# Designing a Minibinder for an Oomycete Glutathione S-Transferase

The target is a glutathione S-transferase from Oomycota; the sequence shown may be one domain of it.

Target sequence: MAQPQLKLTYFDGKAPTLPFGQVPVLEVDDTVYAQSMAIVRYAAKIAGLYPTDALEALKVDVFSCSLCEIETPFVDFMFLTRDETVKAQKKKVFIEETVPKFLATLEKMAAGRFILGDKLSYADLQFLDVVDNKIKWAFPDFKVDAFPKIAALLSSVKVEPKVAAYLSKQ

Starting binder, 79 residues: DDDDDDDRALIREFLRRNAFLPALLGVTVTMEDTPDGLTVRFRPAKDKDKDKDKDDDDDDELVVFIPADITLEEFAKLQ

Structure prediction before any mutation:
Amino acid sequence: MAQPQLKLTYFDGKAPTLPFGQVPVLEVDDTVYAQSMAIVRYAAKIAGLYPTDALEALKVDVFSCSLCEIETPFVDFMFLTRDETVKAQKKKVFIEETVPKFLATLEKMAAGRFILGDKLSYADLQFLDVVDNKIKWAFPDFKVDAFPKIAALLSSVKVEPKVAAYLSKQ
Amino acid sequence: DDDDDDDRALIREFLRRNAFLPALLGVTVTMEDTPDGLTVRFRPAKDKDKDKDKDDDDDDELVVFIPADITLEEFAKLQ
């Protein structure tokens, strides 16, 4: 069925939205929307960027979930840490330990142009988003040069026609 | 009060950057900034093969309104 009906009531109303799942039509409030990976995976299925093979989907979803190891501390220091000294310390751990450890592990596992090898999936796009819109937002001078397979992967993602078109409009 | 202006700028920049992934997956994201807050609209891409009809435009749209006085903590809980 290609025509889901979605209702978003959280920010349009004064009262909190009902717990998700209570209405016959799935309502996506901002709490559910903020845990947006279910929606991203739904959109990826529509776009043909979610694997149909079960093992491939598992590999992609495991990688996508592992990106929360970057996104969670990013949100914490960027939005939730007001004390500048504590924030600076969290940012230092993030760029000196968290990010390099994640990228080193991924570099050992990289097998091709994309996470699945020769097939593009939503997780490659999510990874580019994490690098450009989280890591480089907090650290504009960040470079992936120390990780040549990751650098090649991100370059391959950037030249995909839809990605390149979107980036040229920025 | 200067903190409030910085917080709103941070939220706007986050939303601008967060439009990247939906857009690449075929979800059109538009934002309108008003004194009362930000209105963010999410529309799935329509198939433009022309059999379509303009009778259900608004039913497929998600609208998020982010009030101008939202706190960073409140906003982060939506992520």

Every structure and every binding outcome described here was computed by a structure prediction model, not measured in a laboratory.

## The chain end, helix 1 and the outer strand

What happens if the binder's last residue turns from polar to greasy? Q79L replaces Gln79, which sits in the loop at the chain end and makes no lasting contact with the target. The edit is predicted to be tolerated, with no real change in affinity, so the starting design remains the best design so far. Leu79 now rests on the target's Val75, and the pose moves a little. One extra apolar contact at the end of the chain probably adds too little to matter.

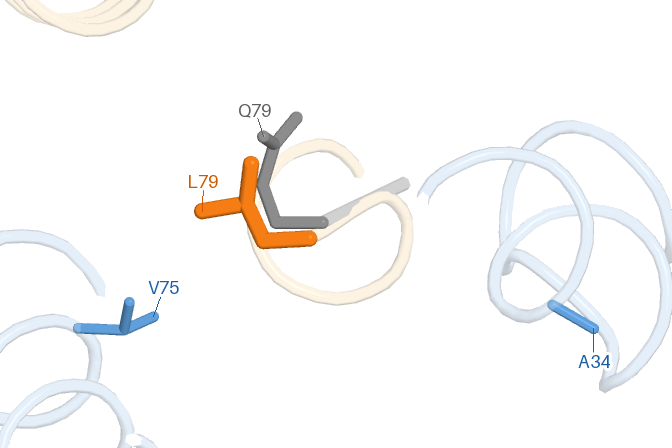
Close-up of Q79L, with the old side chain in gray, the new one in orange and the target's Ala34 and Val75 in blue. These views use one predicted model apiece and draw its polar contacts as dashes; the text goes by what most predictions agree on, which may be fewer bonds.

Can the middle of helix 1 accept a polar side chain? L21N changes Leu21, which nestles against the target's Val40, Leu125 and Gln126. Predicted affinity is lower, and the edit is dropped. Asn21 lies against the target's Asp129 instead, and its backbone hydrogen-bonds to the target's Tyr166, while the contacts with Val40, Leu125 and Gln126 are gone. The likely reason is polarity: an amide is a poor substitute for a greasy side chain beside Val40 and Leu125.

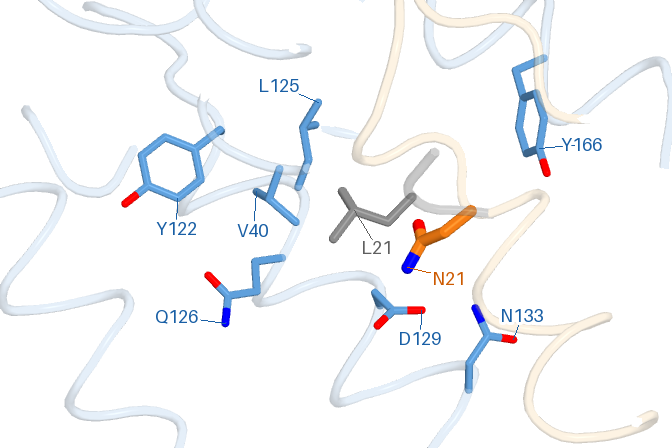
Close-up of L21N with the target's Val40, Tyr122, Leu125, Gln126, Asp129, Asn133 and Tyr166.

Does the negative charge at position 61 matter? E61Q removes it from Glu61, on strand 3, which only grazes the target's Leu6. The edit ranks level with the best design so far, which stays unchanged. Gln61 has no lasting contact of its own, though the neighboring Leu62 of the binder now reaches the target's Leu8. Glutamine is close to glutamate in size, and with so little contact at stake, losing the charge probably costs and gains little.

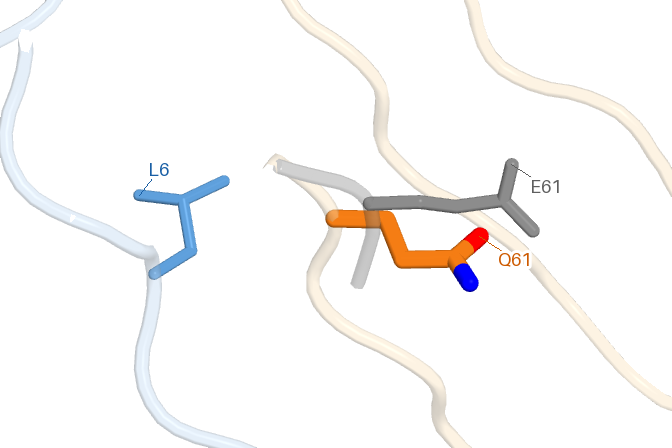
Close-up of E61Q with the target's Leu6.

What if a charge is placed near the end of helix 2? L78D swaps out Leu78, which has no lasting contact with the target at this point. The change is predicted to be tolerated, neither helping nor hurting clearly, and it is not kept. Asp78 only brushes the target's Asp29 and Val32. Two acidic side chains near each other are not an obvious match, but the pose shifts, and the binder's Leu25 gains the target's Leu125 while its Ala76 gains Phe79. Those gains may offset the poor local chemistry.

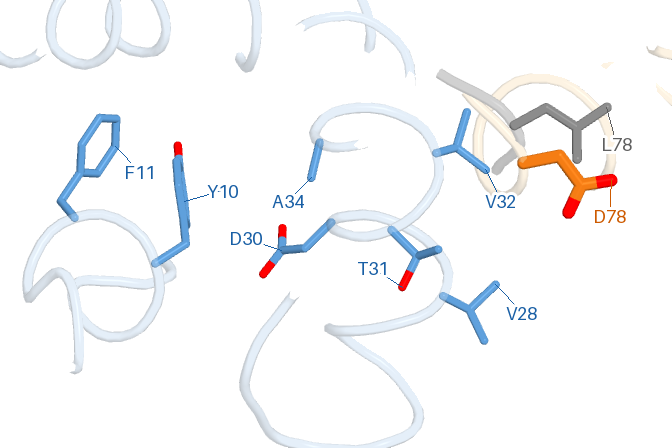
Close-up of L78D with the target's Tyr10, Phe11, Val28, Asp30, Thr31, Val32 and Ala34.

## Strand 2, helix 2 and the loop between strands

Would a larger aromatic ring help on strand 2? F42W replaces Phe42, which makes no lasting contact with the target. This edit ranks better, and it is carried forward: the best design so far now has Trp42. Oddly, Trp42 shows no lasting contact with the target either. The pose does shift, but the listed contacts do not explain the predicted gain.

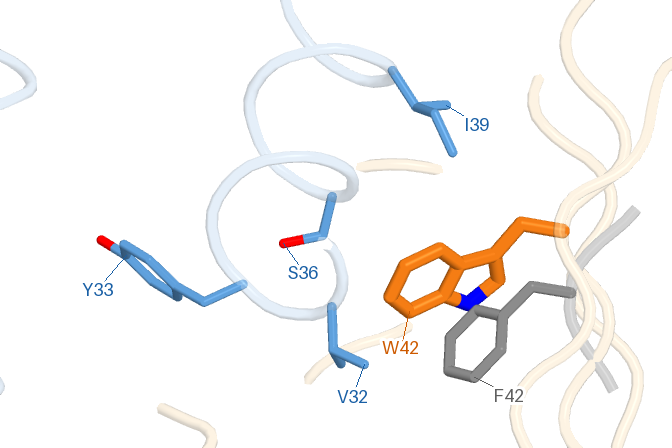
Close-up of F42W with the target's Val32, Tyr33, Ser36 and Ile39.

Could tryptophan also serve on helix 2? L72W enlarges Leu72, which lies against the target's Phe79. The edit is expected to reduce affinity, so Leu72 stays. Trp72 still covers Phe79 and even adds a hydrogen bond from its side chain to that residue's backbone. Around it, however, the binder's Leu10 loses the target's Met78, and its Phe75 loses Phe79. The new side chain is much bulkier, and probably crowds its neighbors out of place.

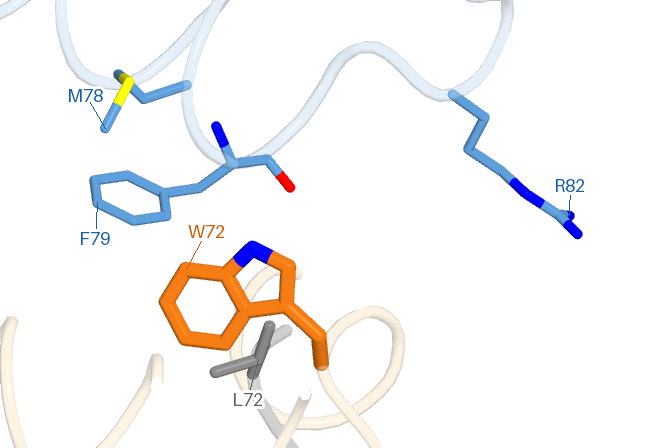
Close-up of L72W with the target's Met78, Phe79 and Arg82.

What does a tyrosine do in the loop that follows strand 2? A45Y builds out Ala45, which comes only just within reach of the target's Ile46. The result ranks worse, and the edit is set aside. Tyr45 finds nothing lasting to hold on the target, and the pose shifts. The contacts offer no clear cause; all they show is that the added ring gains no visible partner.

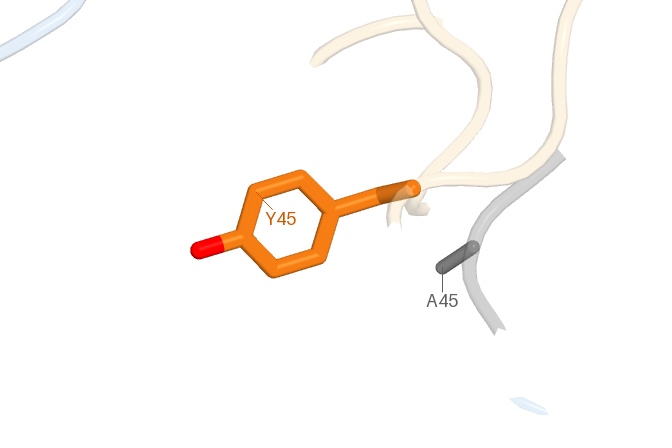
Close-up of A45Y, with the old binder laid onto the new pose and no target residue close enough to be drawn.

## Helices 1 and 2 around the target's Phe79

Is one branched aliphatic side chain as good as another low on helix 1? L25I keeps the size and greasiness of Leu25 but moves the branch point. In the best design so far, Leu25 touches the target's Val40, Ala43, Ala44, Leu49 and Leu125. Predicted affinity is lower with isoleucine, and leucine is retained. Ile25 keeps Val40, Ala43 and Leu49 but gives up Ala44 and Leu125. Since the two side chains are equally apolar, shape is the likelier problem.

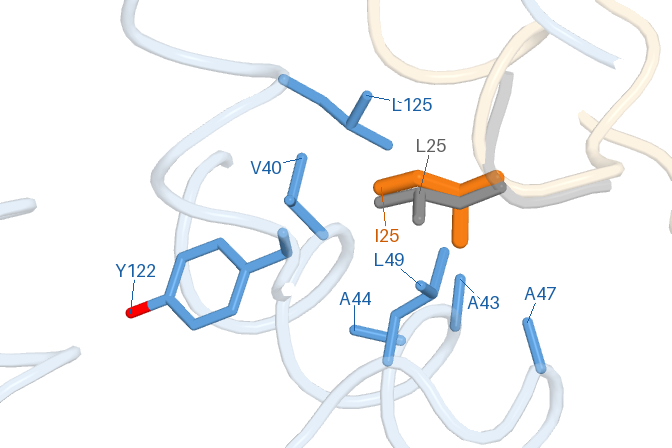
Close-up of L25I with the target's Val40, Ala43, Ala44, Ala47, Leu49, Tyr122 and Leu125.

How does position 72 respond to a slimmer, more flexible side chain than tryptophan? L72M again starts from Leu72 and its contact with the target's Phe79. The edit is predicted to be tolerated, ranking about even, and the best design so far keeps its leucine. Met72 still lies on Phe79, although the pose shifts. Methionine is apolar and much closer to leucine in size, which probably lets it fill the same role.

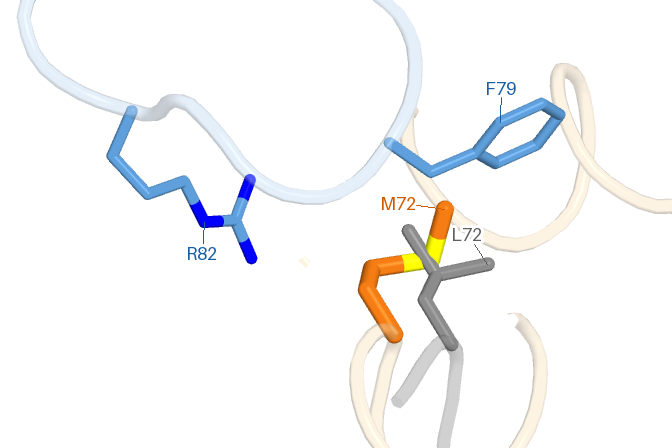
Close-up of L72M with the target's Phe79 and Arg82.

Does the acid at position 47 earn its place? D47N neutralizes Asp47, a loop residue that lightly touches the target's Ile46. No meaningful change in affinity is predicted, and the edit is not adopted. Asn47 loses even that light touch, while far away the binder's Asp3 forms a salt bridge with the target's Arg82. A position with so little contact probably has little influence, whether charged or neutral.

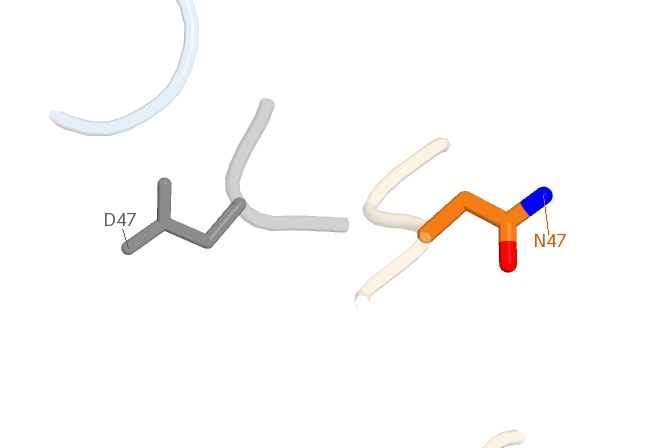
Close-up of D47N, with the old binder laid onto the new pose and no target residue close enough to be drawn.

Will isoleucine do in place of leucine nearer the start of helix 1? L10I alters Leu10, which sits among the target's Met78, Phe79 and Trp137. The step is predicted to be damaging, and Leu10 remains. Ile10 holds on to Phe79 only, and the binder's Phe75 loses its own contact with Phe79. As greasiness hardly changes, the altered shape of the side chain is the probable reason.

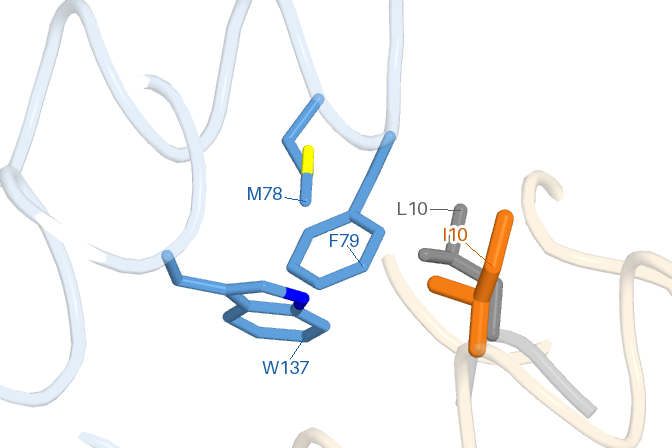
Close-up of L10I with the target's Met78, Phe79 and Trp137.

Is there room for a ring where helix 2 carries an alanine? A76H replaces Ala76, whose small side chain rests on the target's Leu80. The design ranks worse, and alanine is kept. His76 meets the target's Val75 and Phe79 rather than Leu80, the pose shifts, and the binder's Phe75 no longer touches Phe79. A larger, more polar side chain seems to disturb this apolar patch more than its new contacts repay.

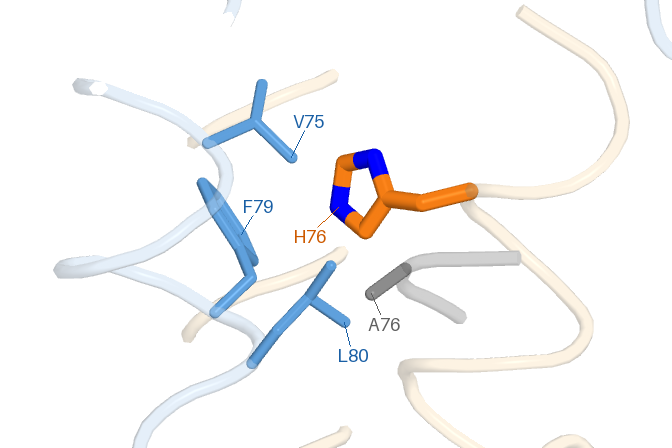
Close-up of A76H with the target's Val75, Phe79 and Leu80.

## Helix 1 and the strand 3 edge

What does a single hydroxyl group do to an aromatic residue on helix 1? F14Y adds one to Phe14, which lies against the target's Phe74, Phe79 and Trp137. The edit is expected to enhance affinity and is carried forward, so the best design so far now has both Trp42 and Tyr14. Tyr14 touches the same three residues, and the pose shifts. Keeping the aromatic ring plausibly preserves those contacts, but they do not show why the hydroxyl should help.

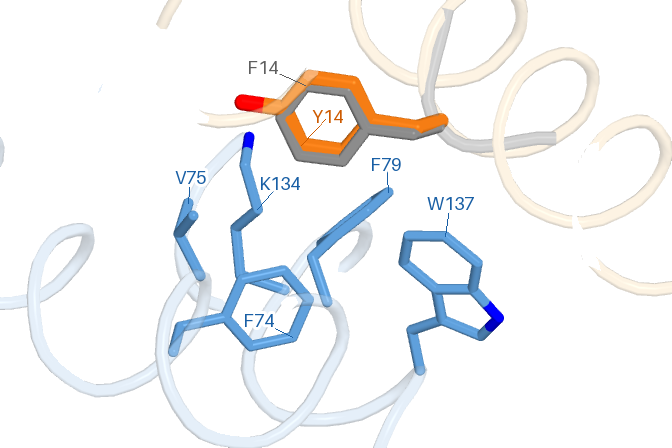
Close-up of F14Y with the target's Phe74, Val75, Phe79, Lys134 and Trp137.

If asparagine at position 21 is too polar, is a greasy ring any better? L21F enlarges Leu21, which now touches the target's Val40, Leu125, Gln126 and Asp129. Predicted affinity is far lower, a large drop, and Leu21 stays. Phe21 reaches all four of the same residues, yet the pose shifts, the binder's Leu25 loses Leu125, and its Asp47 loses Ile46. The ring is probably too big for this spot, pushing nearby parts of the binder out of position.

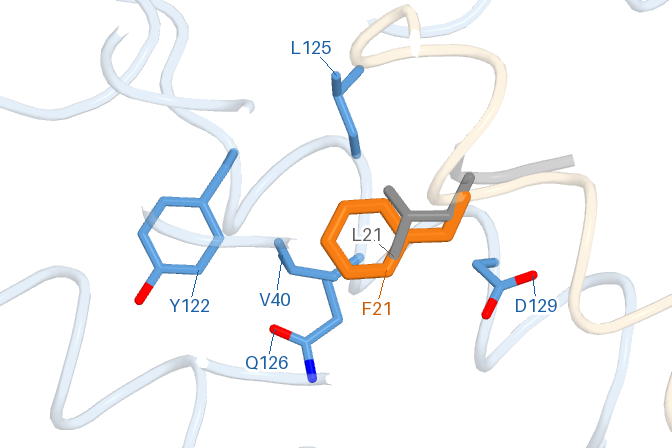
Close-up of L21F with the target's Val40, Tyr122, Leu125, Gln126 and Asp129.

Does a longer acid change anything just before strand 3? D60E extends Asp60, a loop residue without lasting contact with the target, by one carbon and keeps its charge. The edit ranks about the same and is not adopted. Glu60 makes no lasting contact either, though the pose shifts. With charge preserved and no partner gained, a neutral outcome is unsurprising.

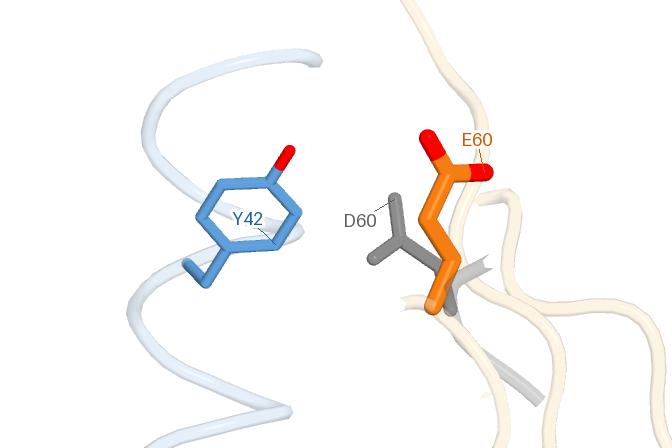
Close-up of D60E with the target's Tyr42.

What if position 61 becomes greasy instead of merely neutral? E61L replaces Glu61, which has no lasting contact in the best design so far. The edit is predicted to be advantageous, and it joins Trp42 and Tyr14. Leu61 settles against the target's Ile39. Nearby, the binder's Trp42 reaches Val40, and Leu78 pairs backbone to backbone with Val32. In exchange, the binder's Pro44 loses the target's Tyr42, and its Asp47 loses Ile46. An apolar side chain probably suits Ile39 better than a charged one.

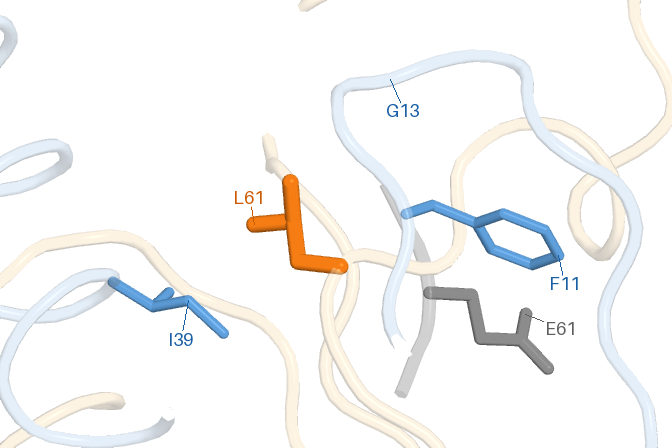
Close-up of E61L with the target's Phe11, Gly13 and Ile39.

That makes the overall best design the starting sequence with F42W/F14Y/E61L, and it ranks far better than the start.

Final binder: DDDDDDDRALIREYLRRNAFLPALLGVTVTMEDTPDGLTVRWRPAKDKDKDKDKDDDDDDLLVVFIPADITLEEFAKLQ

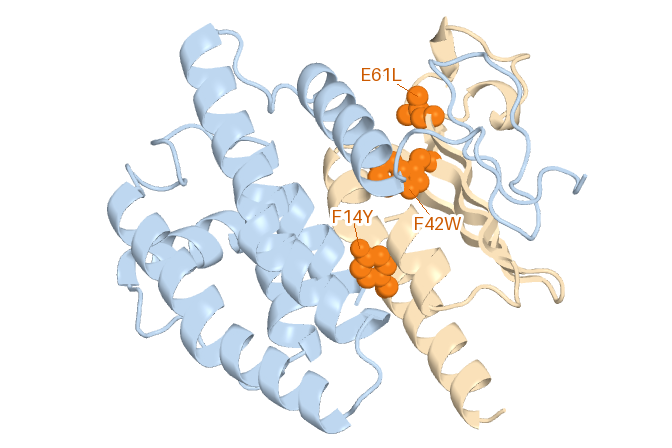
The whole final complex, with the target in pale blue, the binder in pale orange and the side chains that differ from the start as orange spheres.

## What this target wants from a binder

The predictions favor a helix 1 that presents well-fitted apolar side chains. Leucine is preferred at positions 10, 21 and 25. Isoleucine ranks worse at 10 and 25, while at 21 both polar asparagine and bulky phenylalanine are predicted to be damaging. Position 14 calls for an aromatic ring, with tyrosine ranking above phenylalanine for reasons the contacts leave open.

Helix 2 needs modest side chains around the target's Phe79 and Leu80. Leucine or methionine serves at 72, but tryptophan does not; alanine is favored over histidine at 76.

Along the strands, tryptophan at 42 and leucine at 61 are favored. In the final model they cover the target's Ser36, Ile39 and Val40, with Leu62 alongside. Removing the charge at 61 was neutral when tried in the starting design; adding a greasy side chain, in a later design, ranked better.

Polar contacts frame this apolar core: the binder's Asp7 with the target's Arg82, and Arg17 with Asn133 and the backbone of Asp132. No edit tested them, so their importance remains an inference. What the predictions advise against is polarity or extra bulk in the helix contacts, and a large ring at loop position 45.